# Side-chain swaps in an antibody Fv against a prolyl oligopeptidase family protein

Our target is a prolyl oligopeptidase family protein from Cytophagales.

Target sequence: MKNTSSSVQACLDFYGPTNFLTILNQSTPHGLNVRLPALAILLGKPLDQATELAKLASPVYQVDSTDPPMFIVHGEQDIQVPVNQSIELWSAYKSKNLKAQIEFIPNAGHSDPAYGKKELMNKIDVFLKEIGF

Starting Fv, with VH and VL each numbered sequentially: VH: EVQLQESGPSLVKPSQTLSLTCSVTGDSVSDAHWSWIRKFPGNKLEYMGYISYDGGTDYHPSLKSRISITRDTSKNQYYLQLNSVTTEDTATYYCASDTEYVWGAGTTVTVSS VL: DIVLTQSPATLSVTPGDSVSLSCRASQSVFQNLHWYQQKSHESPRLLIKYALFLGSGIPSRFSGSGSGTDFTLSINSVETEDFGMYFCQQGYSSIATFGGGTKLEIK

Predicted starting complex, target first:
Amino acid sequence: MKNTSSSVQACLDFYGPTNFLTILNQSTPHGLNVRLPALAILLGKPLDQATELAKLASPVYQVDSTDPPMFIVHGEQDIQVPVNQSIELWSAYKSKNLKAQIEFIPNAGHSDPAYGKKELMNKIDVFLKEIGF
Amino acid sequence: EVQLQESGPSLVKPSQTLSLTCSVTGDSVSDAHWSWIRKFPGNKLEYMGYISYDGGTDYHPSLKSRISITRDTSKNQYYLQLNSVTTEDTATYYCASDTEYVWGAGTTVTVSS
Amino acid sequence: DIVLTQSPATLSVTPGDSVSLSCRASQSVFQNLHWYQQKSHESPRLLIKYALFLGSGIPSRFSGSGSGTDFTLSINSVETEDFGMYFCQQGYSSIATFGGGTKLEIK
């Protein structure tokens, strides 16, 4: 069976959690109420007892030098997933000399309608053209 | 685009209440995170507290007993009240958008008898 | 309470020089470190947000680096309009704190 690799690949990340070791320290009380139950279910035990499993589940620890270009967008008012999560992912890409772009939306909360605005779609279009789309 | 303007007295006597108003244009006070910050003589900055988009507040621990930050969404304004002032409260007071990282022009308040 | 220590307190330079200003936090603030410029008789202006990202309309001669506890603001080829005060601010805690500032002045 022959694999063909003629396509250009890209990743788009919208307000995703990326580091389960840091997210709790970055979270508001509301975000903790959302994150602690979900994280305990994901790991099957409290975080302080599952550090290696939490790393395995965290995208920032899975970045490698062959990953495709990344476009990250995050609302600065997101109280469920702190914007720091996206900054950490961006930094992980840059540390491996990978192409990544990050866009902040100052007035946007979690899953905000601002993610659908034409201004953002135009920036995504520019990014995709820059990488060969 | 967001603009903030402080208003209120420039002179307040010790033991009185300092009351300042921040008038906001270009954004709604119900849509962002708004703070009061003061700059003492000698250039030390102190973040006094904030009012968030949902009306929640938090304050610097040293001020909690005498500070109140409130808002009026119909006027697009938010307010600082600082009770029982002393001469150590003499400072330039700024309102600021923590969302847009924009500060007002500042208003200097002197606490003196 | 997160203490930010800026150094040097004063930096005297000639226009055209390149400089670096330091901000150190008493505990990790991750990337939640912002830099402001305040010129005489003006309000503070955002230069860099989240340690790394230029504010809107800020010239590219300004740049930021660092994470955790150690942060640097760099100005490549200082211009005469750059003289003034520079403050770092952490936004990690709900109640922010500021550094003591660095005064950039003409030699």
């Amino acid at each position: 069976m022959k694999n063909t690799s003629s396509s250009v690949q890209a990743c788009l990340d919208f307000y995703g959690p990326t580091n389960f070791l840091t997210i709790l320290n970055q979270s508001t009380p509301h975000g903790l109420n959302v994150r602690l139950p979900a994280l305990a279910i994901l790991l099957g035990k409290p975080l302080d007892q599952a550090t290696e499993l939490a790393k395995l589940a965290s995208p920032v620890y899975q970045v490698d030098s062959t990953d495709p270009p990344m476009f990250i967008v995050h609302g600065e008012q997101d109280i469920q997933v702190p914007v720091n999560q996206s900054i950490e992912l961006w930094s992980a890409y840059k540390s491996k000399n990978l192409k990544a772009q990050i866009e902040f939306i100052p007035n946007a909360g979690h899953s905000d309608p601002a993610y659908g605005k034409k201004e953002l779609m135009n920036k995504i279009d520019v990014f995709l053209k820059e990488i060969g789309f | 685009e967001v603009q903030l303007q402080e208003s209120g007295p420039s002179l307040v006597k010790p033991s009185q209440t300092l009351s300042l108003t921040c008038s906001v244009t270009g954004d709604s006070v119900s849509d962002a995170h708004w703070s009061w910050i003061r700059k003492f003589p000698g250039n030390k900055l102190e973040y006094m507290g904030y009012i968030s988009y949902d009306g929640g507040t938090d304050y610097h621990p040293s001020l909690k007993s005498r500070i109140s930050i409130t808002r009026d969404t119909s006027k697009n304004q938010y307010y600082l009240q600082l009770n029982s002032v002393t001469t150590e409260d003499t400072a330039t007071y700024y309102c600021a958008s923590d969302t847009e990282y924009v500060w007002g022009a500042g208003t200097t308040v002197t606490v003196s008898s | 309470d997160i203490v930010l220590t800026q150094s040097p307190a004063t930096l005297s330079v000639t226009p055209g020089d390149s400089v670096s200003l330091s901000c150190r936090a008493s505990q990790s603030v991750f990337q939640n470190l912002h830099w402001y410029q305040q010129k005489s008789h003006e309000s503070p202006r955002l230069l860099i947000k989240y340690a790394l990202f230029l504010g809107s309309g800020i010239p590219s001669r300004f740049s930021g680096s660092g994470s955790g506890t150690d942060f640097t603001l760099s100005i490549n080829s200082v211009e005469t309009e750059d003289f003034g005060m520079y403050f770092c601010q952490q936004g990690y805690s709900s109640i922010a704190t500021f550094g003591g500032g660095t005064k950039l002045e003409i030699k």

Every structure and binding effect here is a prediction, judged by how a computer model scores the interface, with nothing measured.

## Round 1: VL F30R and Y92R

We begin by putting arginine in place of two aromatics, VL F30 in CDR-L1 and VL Y92 in CDR-L3. The model cannot place the starting Fv reliably, so we can't say what either touches.

The pair underperforms in silico. Its placement is also uncertain, leaving no contacts to explain the result. The starting design remains our template, the best so far, on which each new round builds.

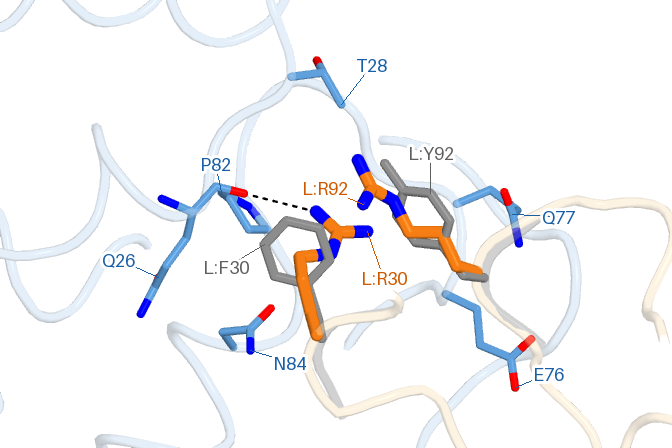
VL F30R and Y92R near target Q26, E76, Q77 and N84, with the old binder laid onto the new pose, old side chains gray, new ones orange and target residues blue. Each close-up shows one of several predicted models, with close polar atoms joined by dashes; the text counts only contacts that most of the models share.

## Round 2: VL F30L and Y92D

The same two positions, still without known partners, now take a leucine and an acid: VL F30L and Y92D.

This version is inferior by the score, and the template stands. Again no dependable binding mode emerges. Both rounds remove two rings at once, so we can't tell which loss matters.

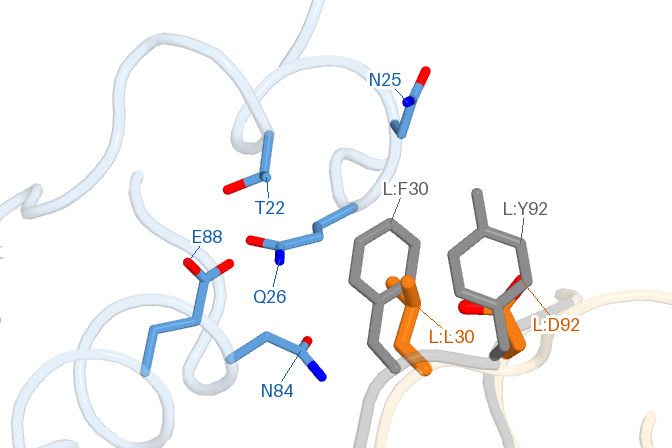
VL F30L and Y92D, with target T22, N25, Q26, N84 and E88.

## Round 3: VH A32G and T99S

Over on VH, we remove one methyl group each from A32 in CDR-H1 and T99 in CDR-H3. Neither has contacts we can trust.

Together, the swaps are predicted to boost binding, and this becomes the template. We now have a credible complex, in which VH S99 hydrogen-bonds to target loop residues Q77 and N107, while VH G32 just grazes N107. Less bulk may let these loops settle together, though this round cannot divide the credit.

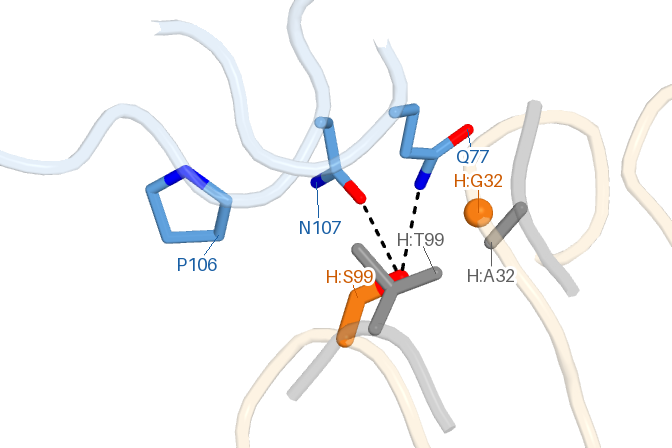
VH T99S and A32G, with target Q77, P106 and N107.

## Round 4: VL F30R

Now we try VL F30R alone. In the current template, the phenylalanine rests against N25 and Q26, in a helical part of the target.

The swap is expected to hurt badly, and we keep phenylalanine. The model no longer settles on a placement. Presumably a flexible, charged chain is a poor substitute for a flat ring lying against these neutral residues.

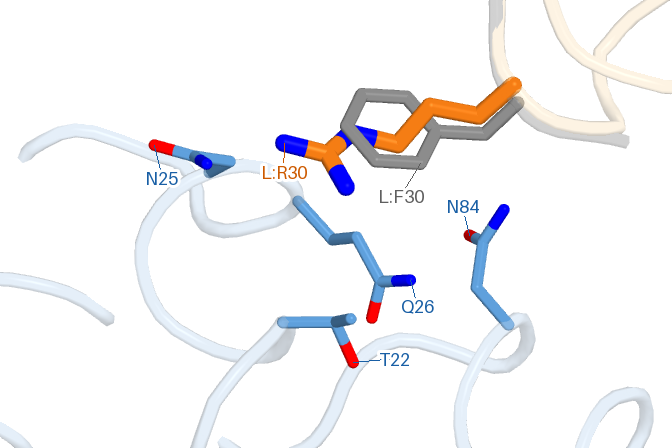
VL F30R laid onto the earlier design's pose, with target T22, N25, Q26 and N84.

## Round 5: VL F30W

At the same position, VL F30W offers a larger ring system in place of the one touching target N25 and Q26.

Tryptophan outperforms phenylalanine in silico and joins the template. It keeps both contacts and reaches target T22 as well. Elsewhere, VL Q31 gains a hydrogen bond to target N84, while VH S99 loses its bond to target Q77. The likely advantage is that the indole covers more of the helix surface.

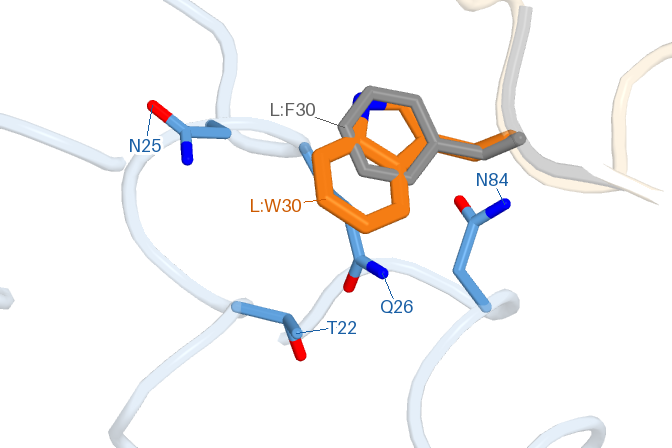
VL F30W, with target T22, N25, Q26 and N84.

## Round 6: VL K49W and Y50R

Next come two neighbors, VL K49W and Y50R. The framework lysine forms a salt bridge with target E76 and leans on target F104. The tyrosine, in CDR-L2, hydrogen-bonds to E76 and packs against target E76, V83, I87 and F104.

Predicted binding diminishes sharply, so both original residues stay. The variant has no reliable placement. We have removed a salt bridge and put a charge against a hydrophobic patch, and either could be responsible.

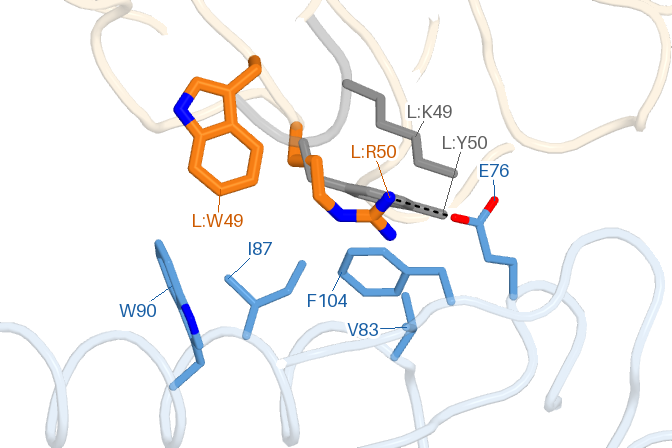
VL Y50R and K49W, with target E76, V83, I87, W90 and F104.

## Round 7: VH S99V and VL K49F

Here we make two positions hydrophobic, with VH S99V and VL K49F. The serine now only brushes target Q77, P106 and N107, while the lysine pairs with target E76 and touches F104.

By the score, the result is far inferior, and we set it aside. The complex again becomes uncertain. Losing the lysine's charge is a plausible cause, shared with round 6, but a branched valine could also crowd the target's polar loops.

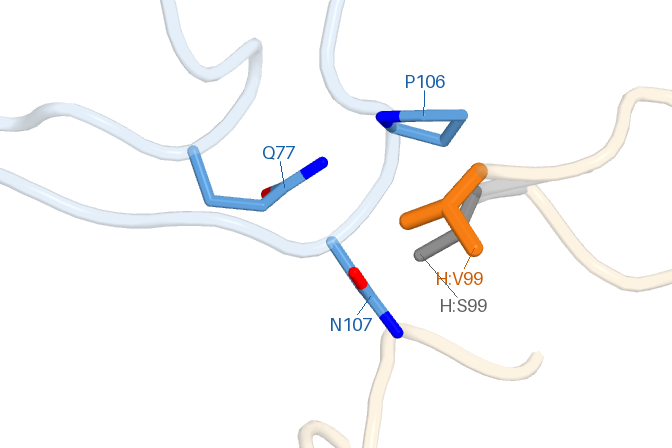
VH S99V laid onto the earlier design's pose, with target Q77, P106 and N107.

## Round 8: VL Y50V

Let's take VL Y50 by itself. Valine replaces the tyrosine that bonds to target E76 and covers V83, I87 and F104.

This swap underperforms by a wide margin in silico, so tyrosine stays. No trustworthy arrangement remains to inspect. Valine is hydrophobic, but it is probably too short to span the patch, and its side chain cannot hydrogen-bond to E76.

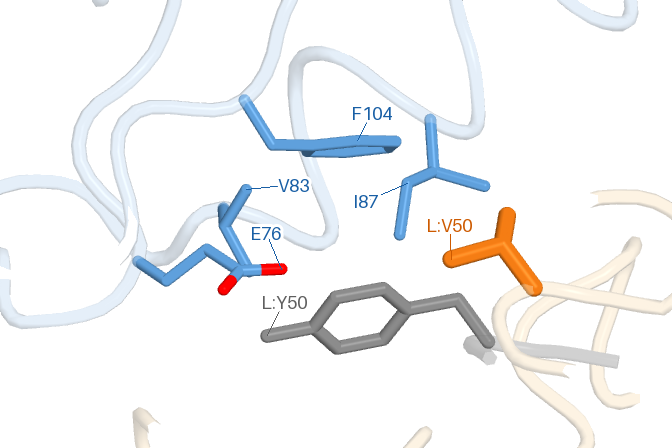
VL Y50V, with target E76, V83, I87 and F104.

## Round 9: VL Y50N

With VL Y50N, we exchange that same tyrosine, and its contacts with target E76 and the hydrophobic patch, for a small polar amide.

We see a steep drop in predicted binding, and the template is unchanged. The model cannot dock this variant with confidence either. Asparagine can donate a hydrogen bond, but it likely lacks the ring's reach and nonpolar surface.

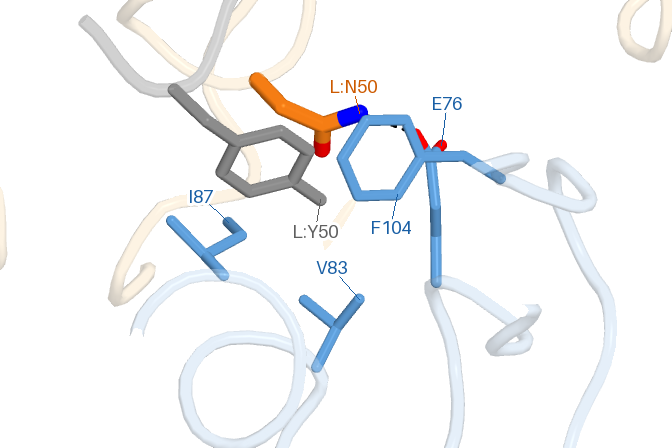
VL Y50N, with target E76, V83, I87 and F104.

## Round 10: VH D31E, VH Y101R and VL G91T

This round combines VH D31E, VH Y101R and VL G91T. D31, in CDR-H1, lightly touches target N107, and Y101, in CDR-H3, hydrogen-bonds to target E76. G91, in CDR-L3, has no consistent partner on the target.

The trio is expected to help, and all three enter the template. VH R101 now makes a salt bridge with E76. VH E31 still only skims N107, VL T91 has no lasting target contact, and VH H33 loses a hydrogen bond to target Q77. The new charge pair is the most tempting explanation, but we haven't isolated it.

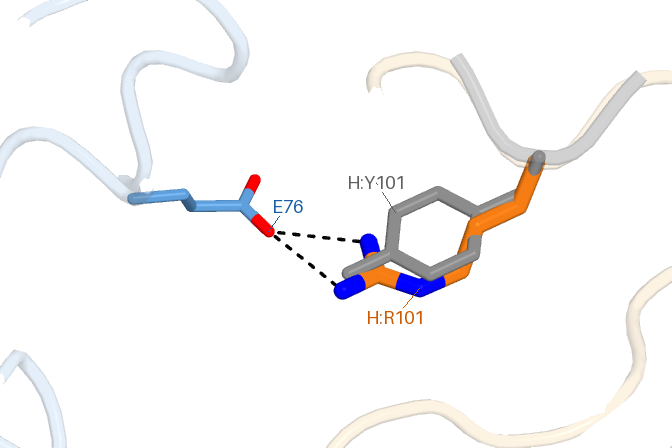
VH Y101R, with target E76.

## Round 11: VH R101K

Does it matter which base faces target E76? VH R101K puts lysine in place of the arginine forming that salt bridge.

The two are about level by the score, and we retain arginine. Lysine makes the same bridge, suggesting that a positive charge within reach counts for more than the shape of the group carrying it.

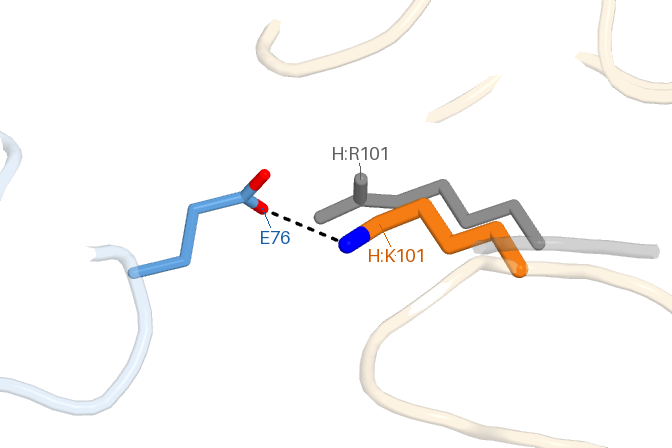
VH R101K, with target E76.

## Round 12: VL Y50L

We return to VL Y50, which still contacts target E76, V83, I87 and F104, and try leucine.

In silico, leucine underperforms severely and is dropped. This time we can see the contacts: it packs against V83, I87 and F104, but loses both the hydrogen bond and the packing with E76. Taken with valine and asparagine, this suggests the site needs one side chain that covers the hydrophobic patch and also reaches the acid.

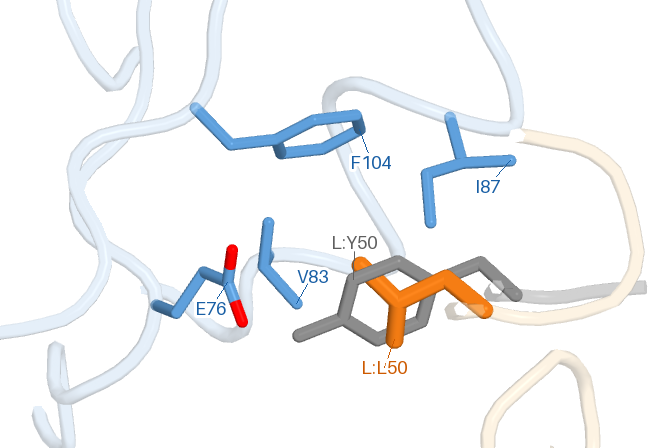
VL Y50L, with target E76, V83, I87 and F104.

## Round 13: VH G32A

VH G32A restores the starting alanine where glycine makes only glancing contact with target N107.

Predicted binding is essentially unchanged, and glycine stays in the template. Alanine touches N107 just as lightly, so there seems to be room for a methyl. That hints that VH T99S drove the gain in round 3, although the surrounding sequence has changed since then.

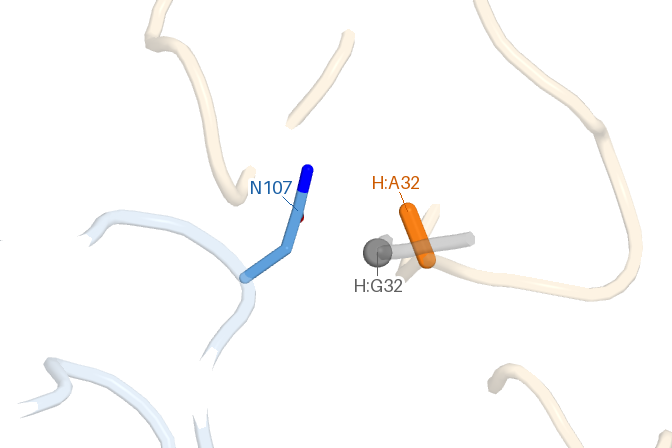
VH G32A, with target N107.

## Round 14: VH G32L

With VH G32L, that same glycine at the edge of target N107 becomes a longer, branched residue.

Leucine is predicted to diminish binding greatly, so we keep glycine. It does pack against target Q77 and N107, but VL Q31 loses its hydrogen bond to target N84, and VL L52 loses contact with target W90. The extra bulk probably shifts the whole Fv, gaining local contact at the expense of the VL side.

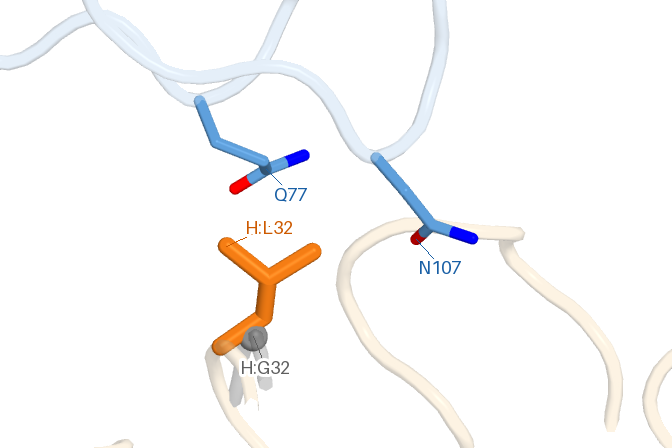
VH G32L, with the old binder laid onto the new pose and target Q77 and N107 drawn.

## The resulting design

Our best design is the template from round 10, carrying VH D31E, A32G, T99S and Y101R, plus VL F30W and G91T. It is far superior to the start by the score, and its predicted interface is confident.

Final Fv: VH: EVQLQESGPSLVKPSQTLSLTCSVTGDSVSEGHWSWIRKFPGNKLEYMGYISYDGGTDYHPSLKSRISITRDTSKNQYYLQLNSVTTEDTATYYCASDSERVWGAGTTVTVSS VL: DIVLTQSPATLSVTPGDSVSLSCRASQSVWQNLHWYQQKSHESPRLLIKYALFLGSGIPSRFSGSGSGTDFTLSINSVETEDFGMYFCQQTYSSIATFGGGTKLEIK

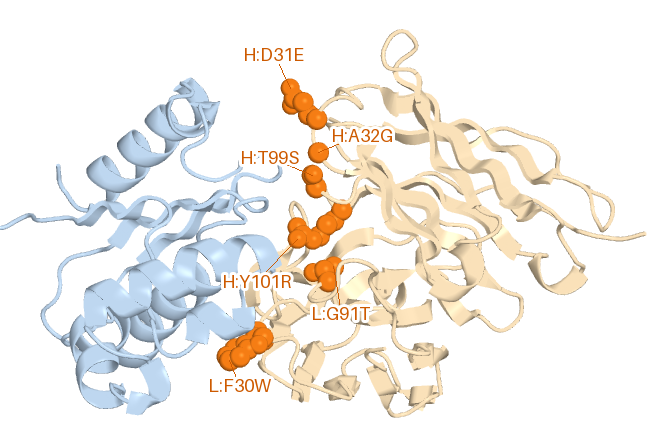
The whole final complex, with the target pale blue, the binder pale orange and side chains that differ from the start as orange spheres.

## What this target wants from a binder

The predictions favor surrounding target E76 with complementary partners: lysine at VL 49, arginine or lysine at VH 101, and tyrosine at VL 50. That tyrosine has the strongest evidence, since every replacement is expected to hurt badly. It also covers target V83, I87 and F104. VL L52 and F53 extend the hydrophobic contact to target W90, with F53 reaching I102 too, though neither was varied.

Against target T22, N25 and Q26, the model prefers a broad aromatic at VL 30, with tryptophan the best tried. VL W30 and Y92 both hydrogen-bond to the backbone of N25, while the amides of VL Q31 and N32 bond to target N84.

Near target Q77, P106 and N107, the predictions favor small residues at VH 32 and 99: glycine or alanine at the first, and serine at the second. In the final model, that serine bonds to N107 and VH E100 rests on P106.

On these predictions, avoid arginine at VL 30, leucine-sized bulk at VH 32, and giving up the tyrosine at VL 50. Be wary of aromatics at VL 49 too, remembering that we only saw them alongside other swaps.